The starting design is a 94-residue minibinder that lies against a largely helical face of the Pantoea biofilm development protein YmgB/AriR.

Target: MKNNEHDISQEVLALVGRTVSQLLRREGTVMPEDLTKALQTMSEHTMEAKTRADCGELIIRLMKKMH

Starting design: MSVEEIVEIVKEMLDKGESKEKIASVLESFIREEVKKFAKNEEERVEISAEIYYEVLKSLDPDKQRIFLKVMVAGAENNDDRVVGKVVLWHLLN

Folding the sequences together gives this model.
Amino acid sequence: MKNNEHDISQEVLALVGRTVSQLLRREGTVMPEDLTKALQTMSEHTMEAKTRADCGELIIRLMKKMH
Amino acid sequence: MSVEEIVEIVKEMLDKGESKEKIASVLESFIREEVKKFAKNEEERVEISAEIYYEVLKSLDPDKQRIFLKVMVAGAENNDDRVVGKVVLWHLLN
Repeated sequence: MKNNEHDISQEVLALVGRTVSQLLRREGTVMPEDLTKALQTMSEHTMEAKTRADCGELIIRLMKKMH
Repeated sequence: MSVEEIVEIVKEMLDKGESKEKIASVLESFIREEVKKFAKNEEERVEISAEIYYEVLKSLDPDKQRIFLKVMVAGAENNDDRVVGKVVLWHLLN
């Protein structure tokens, strides 16, 4: 687990962190659905195959936790 | 000072109702010293910072975790969004 997240692209980590910070300031909480939306948007706009793969992996894992 | 000791200090500060700014300041001072000692590059700086924040986070009950997430966001503005991202992903996925 830790080693896999160590390999996640810095752009994706930064996106998640920025999204979380905005949500905590605005709404006071972070829901997994908000992160999957942001990740889906990044996946659609990135030119980097690794970034797209990282987004997809995280979306799948987050969707499993929503239950 | 060890990671275990800073975790207990932060837990005590949360229990006493210390301000988020003060808790962030104390924790950031510890993190800066750890990064200075052990990080060989920027990626390791992010990893070490995230590990320390995560050790504190996972030691807390859910109510304190919510407060601490805000402490982390306030403190990590000096570190960068990647630290926040890594900790929250660990929190949500584990």

All structures and binding outcomes here are computed predictions, not measurements.

Binder helix 5 supplies most of the interface. Its D81 forms a salt bridge with target R18, and its R82 hydrogen-bonds to target Q10. Its V84, V88, L89, L92 and L93 cover a mostly nonpolar strip that includes target V16, V20, L58 and L62. Alongside, helix 4 meets target S21, L24 and G28. Every change is to the binder, and this design is the current lead until another surpasses it.

## Trial 1

If I introduce D81W/L89M, does binding go down?

Prediction: Yes, it drops sharply. Binder W81 gives up the salt bridge and reaches target S21, while binder M89 adds target L62. Tryptophan may be too bulky, or flexible methionine may fit less snugly than leucine.

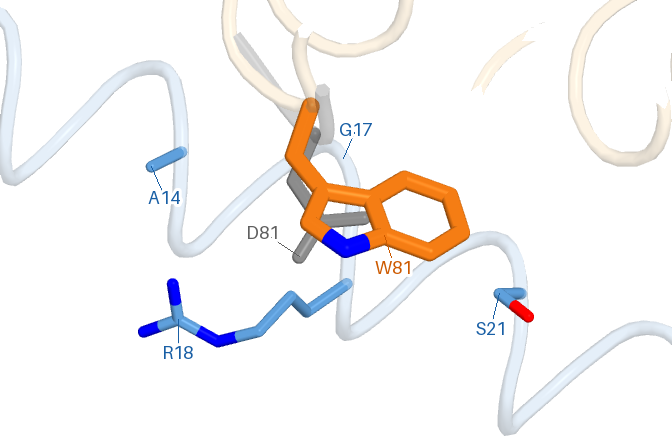
D81W near target A14, G17, R18 and S21, with the old side chain gray, the new one orange and target residues blue. The close-ups each come from a single predicted structure, whose polar contacts are dashed; the text follows the consensus of the predictions, so the two can differ.

## Trial 2

Does E77K/K86A outperform the current lead?

Prediction: No, it is about on par. Binder loop position 77 has no stable contact either way. Binder A86 loses a hydrogen bond to the target E5 backbone and only grazes target L13, suggesting that lysine is dispensable here.

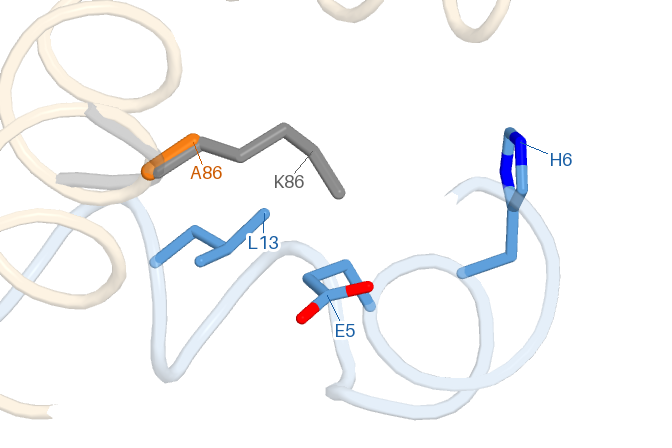
K86A beside target E5, H6 and L13.

## Trial 3

Can I make G85W/L92I/L93Q/N94T without losing binding?

Prediction: No, binding likely falls steeply. No reliable bound arrangement emerges. Binder G85 lay close to target L13, V16 and G17, where tryptophan may not fit, though replacing both leucines that touched target L62 could also matter.

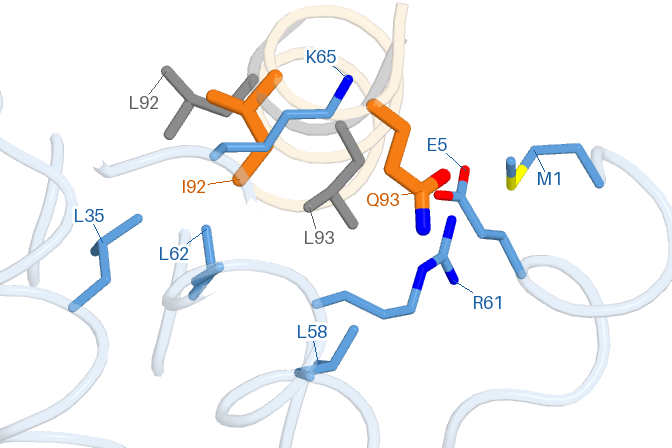
L93Q and L92I, overlaid on the earlier design's pose, near target R61, L62 and K65.

## Trial 4

What does E47T/G85F/W90Y/L93W do to affinity?

Prediction: It reduces it. Binder F85 reaches target V20 and L35, but the binder shifts and its V84 leaves target G17 and V20. Binder T47 and Y90 make no lasting contact, and W93 loses target L62. The ring at 85 may wedge helix 5 out of place.

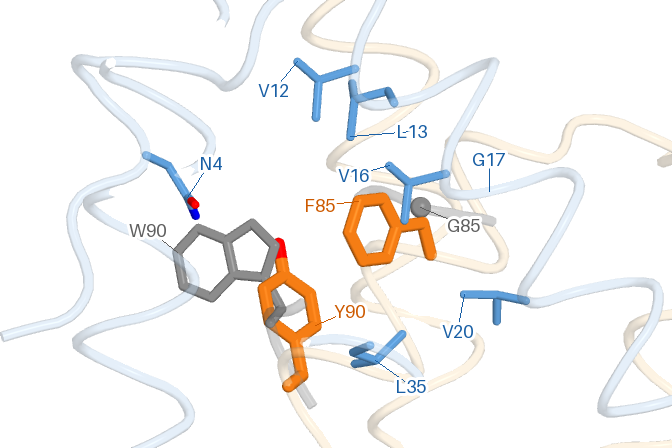
G85F and W90Y with target L13, V16, G17, V20 and L35.

## Trial 5

Is binding better after E43R/K86L/L89M/N94Q, or not?

Prediction: It is worse. Binder M89 trades target V16 for I8, and binder L86 keeps target L13 but loses the hydrogen bond to E5. Binder positions 43 and 94 are peripheral. L89M is a suspect again, though not tested alone.

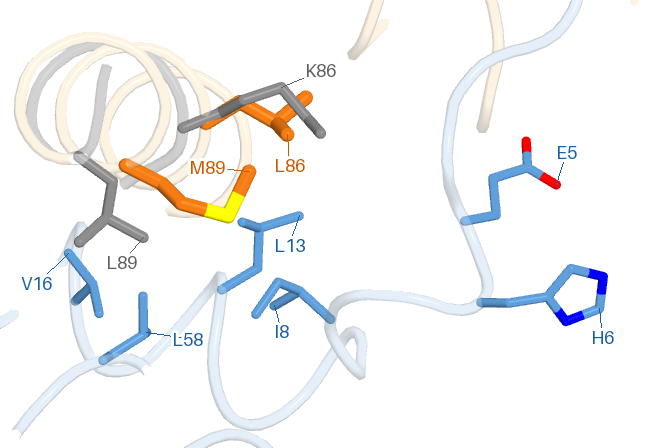
L89M and K86L among target E5, I8, L13, V16 and L58.

## Trial 6

Is K86V/L93Y expected to keep, gain or lose binding?

Prediction: It is likely to lose a great deal. Binder V86 still meets target L13. Binder Y93 hydrogen-bonds to target E57 but gives up target L62 and the backbone hydrogen bond to K65, which may loosen the end of helix 5.

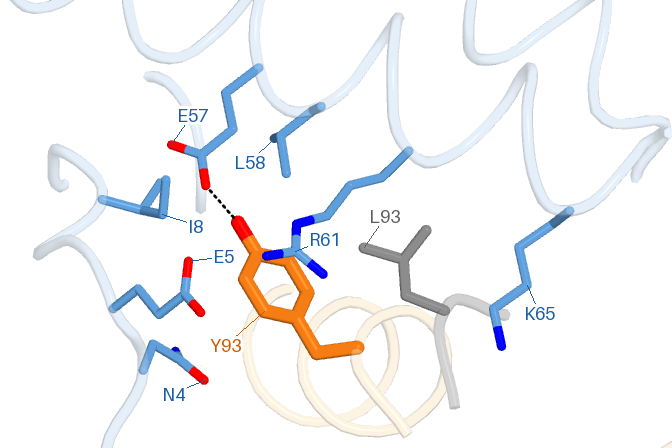
L93Y near target E57, L58, R61 and K65.

## Trial 7

If I introduce D81L/V87A, does binding go down?

Prediction: No, it goes up, and this becomes the current lead. Binder L81 rests on target G17 and R18 without the salt bridge, perhaps because leucine suits the nonpolar stem of arginine. Binder position 87 has no regular contact, but alanine could help by favoring the helix.

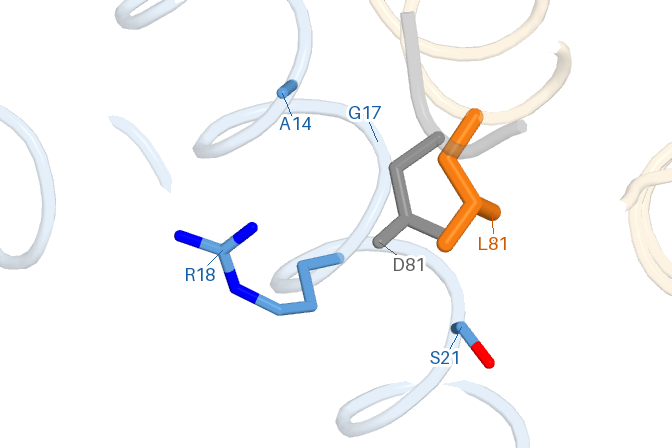
D81L beside target A14, G17, R18 and S21.

## Trial 8

Is it fair to say that L69K/V88Q outperforms the current lead?

Prediction: No, it underperforms. Binder K69 and Q88 still touch target L24 and V20, respectively. Placing polar groups on these greasy side chains probably costs more than a new salt bridge from binder E77 to target R25 repays.

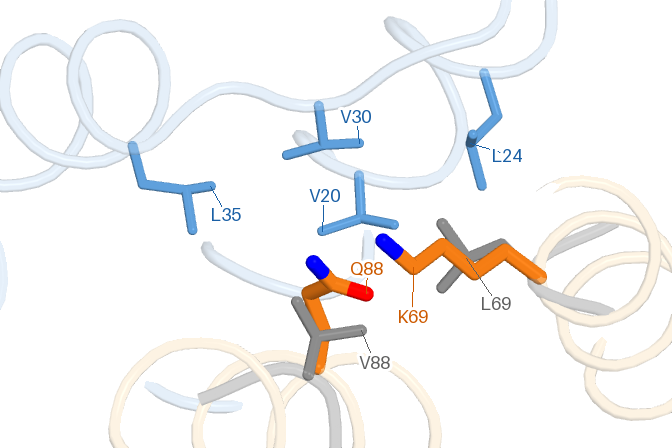
V88Q and L69K with target V20, L24, V30 and L35.

## Trial 9

Can I make L69V/G85A without losing binding?

Prediction: No, a large drop is likely. Binder V69 retains target L24. Binder A85 presses on target L13 and V16, while its neighbor V84 loses target G17 and V20, as in trial 4. Even a methyl group may hold the helices apart.

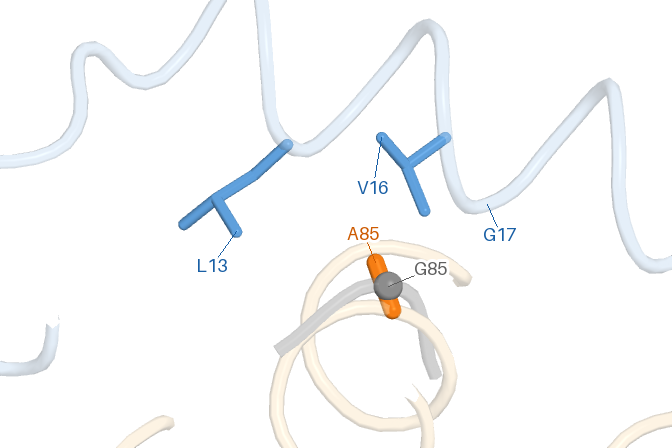
G85A facing target L13, V16 and G17.

## Trial 10

What does E43D/R82Q do to affinity?

Prediction: It leaves it about the same. Binder Q82 keeps target Q10 and L13 but loses A14 and the hydrogen bond. Binder D43, in helix 3, now bonds to target Q10 and may compensate.

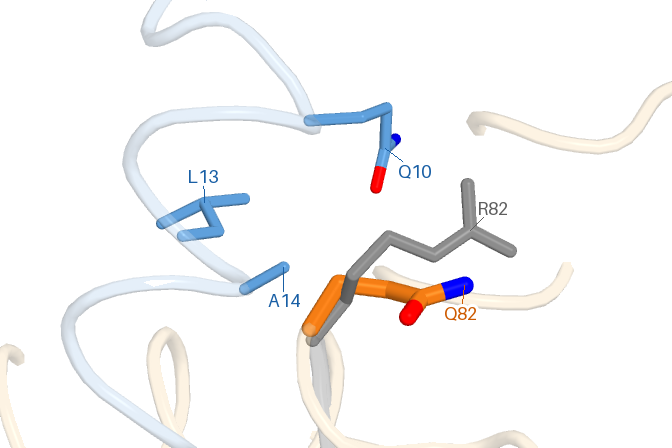
R82Q beside target Q10, L13 and A14.

## Trial 11

Is binding better after K70M/R82K, or not?

Prediction: It is essentially unchanged. Binder M70 settles against target L24, while binder K82 loses target L13 and the hydrogen bond to Q10. Binder E47 gains a hydrogen bond to target H6, so small gains and losses may cancel.

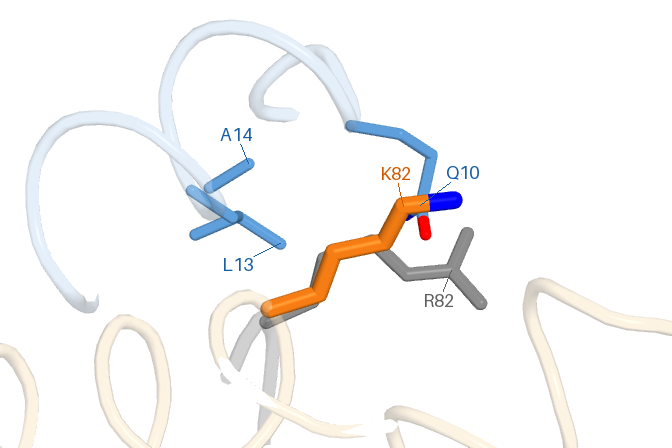
R82K beside target Q10, L13 and A14.

## Trial 12

Should V46K/V73A/R82V/L93Y keep, gain or lose binding?

Prediction: It is likely to lose heavily. The binder cannot be placed with confidence, so its new contacts are unknown. The replaced residues had met target Q10, S21 and L62, among others. L93Y recurs from trial 6 but is not isolated.

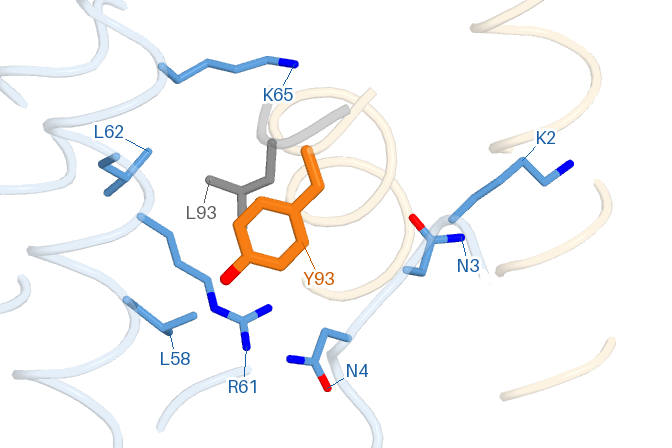
L93Y with target L58, R61, L62 and K65.

## Trial 13

If I introduce L69M/L89Y, does binding go down?

Prediction: Yes, by a lot. Binder M69 keeps target L24 and adds V30, whereas binder Y89 exchanges target V16 for L62. A large ring with a polar tip may fit poorly where leucine spanned target V16 and L58.

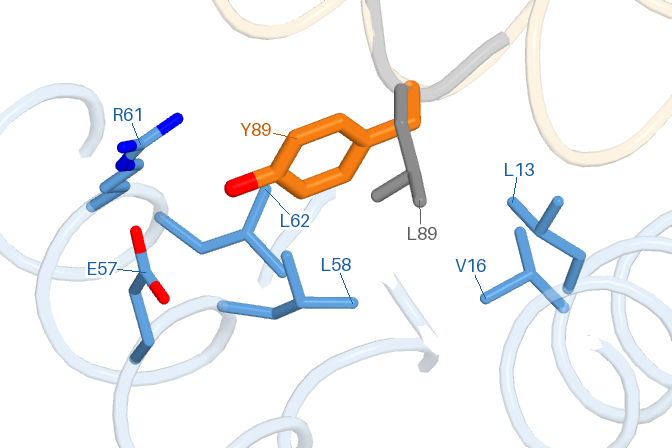
L89Y among target V16, L58 and L62.

## Trial 14

Does L89F/N94F outperform the current lead?

Prediction: No, it falls far short. The modelled complex is too uncertain to supply contacts. Terminal binder N94 only brushed target K65, so replacing the well-packed binder L89 seems the likelier cause.

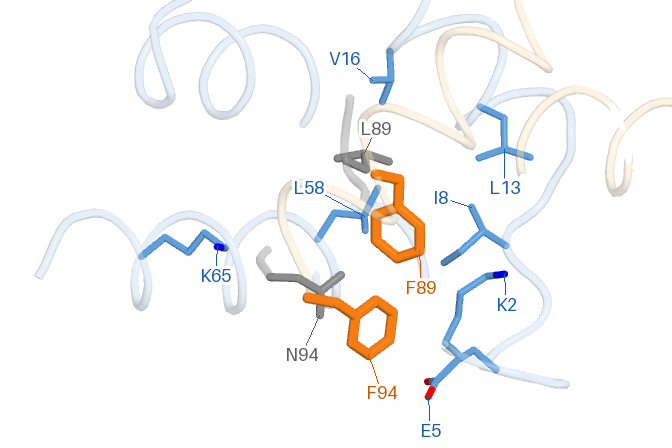
L89F and N94F with target V16, L58 and K65.

## Trial 15

Can I make L69M/K86L without losing binding?

Prediction: Yes, binding should improve, and both changes join the current lead. Binder M69 spans target L24 and V30, binder L86 lies against target E5 and L13, and binder L92 gains target L35. Broader nonpolar packing may explain the gain. These changes appeared separately in trials 5 and 13, which points to the replacement of binder L89 in those losses.

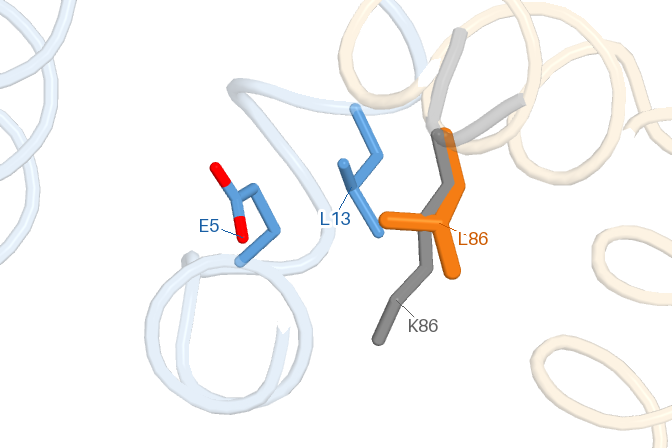
K86L beside target E5 and L13.

## Trial 16

What does K70L/R82Q/L89R/L92K do to affinity?

Prediction: It reduces it greatly, and no dependable pose remains. Binder L89 and L92 covered target V16, L35, L58 and L62. Burying positive charges on that nonpolar patch is probably costly, whereas R82Q was tolerated in trial 10.

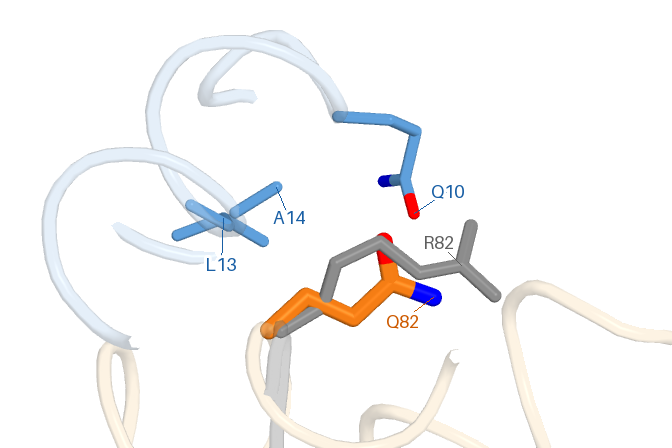
R82Q, overlaid on the earlier design's pose, near target Q10, L13 and A14.

## Trial 17

Is binding better after E51D/V88I/W90K/L92F, or not?

Prediction: It is better, and this becomes the current lead. Binder F92 keeps target L35 and L62 and extends to V30, M31 and P32. Binder I88 stays on target V20, binder K90 only skims target E5, and binder D51 makes no stable contact. The ring's wider reach is a plausible cause, though no change is isolated.

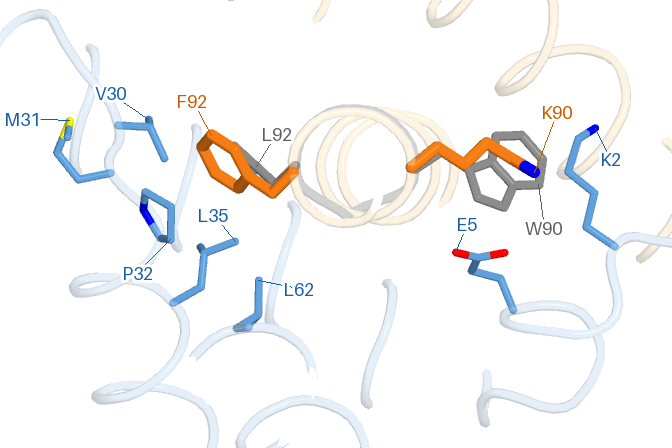
L92F and W90K with target E5, V30, M31, P32, L35 and L62.

## Trial 18

Is R66S/V73Y expected to keep, gain or lose binding?

Prediction: It is likely to lose binding. In helix 4, S66 gives up light contact with target G28 and T29, while binder Y73 keeps target S21 and adds a hydrogen bond to R25. These contacts do not readily explain the loss.

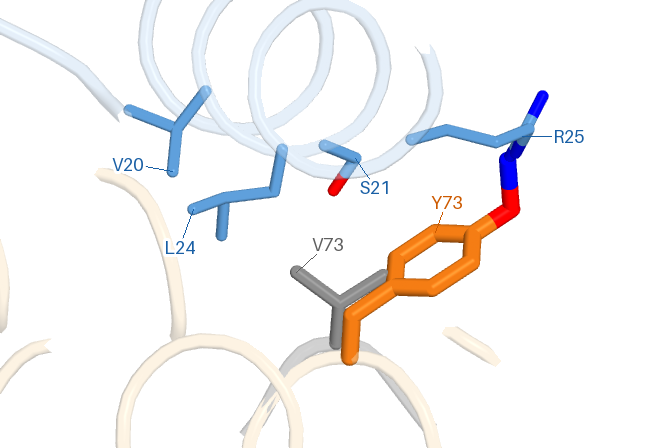
V73Y near target V20, S21, L24 and R25.

## The final design

The best design is that of trial 17, predicted to bind far better than the start. It carries E51D/L69M/D81L/K86L/V87A/V88I/W90K/L92F.

Final design: MSVEEIVEIVKEMLDKGESKEKIASVLESFIREEVKKFAKNEEERVEISADIYYEVLKSLDPDKQRIFMKVMVAGAENNDLRVVGLAILKHFLN

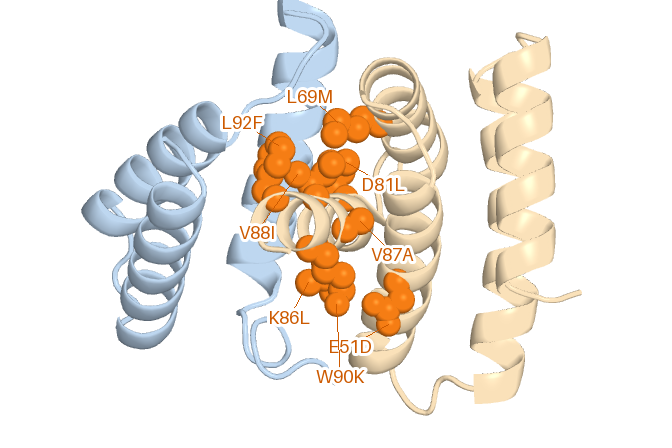
The final complex, with the target pale blue, the binder pale orange and side chains that differ from the start as orange spheres.

The predictions favor a closely seated, mostly nonpolar helix 5. Binder L81 lies on target G17 and R18, L86 on target L13, I88 on target V20, and F92 across target V30, M31, P32, L35 and L62. From helix 4, M69 covers target L24. These changes arrived in groups, so their individual worth is uncertain.

The predictions also favor keeping glycine at binder position 85 and leucine at 89 and 93, since every variant altering one of them fares worse. Binder position 82 is more forgiving, accepting arginine, lysine or glutamine. The things to avoid appear to be any side chain at 85, aromatic rings at 89 or 93, and polar or charged groups at 69, 88, 89 or 92.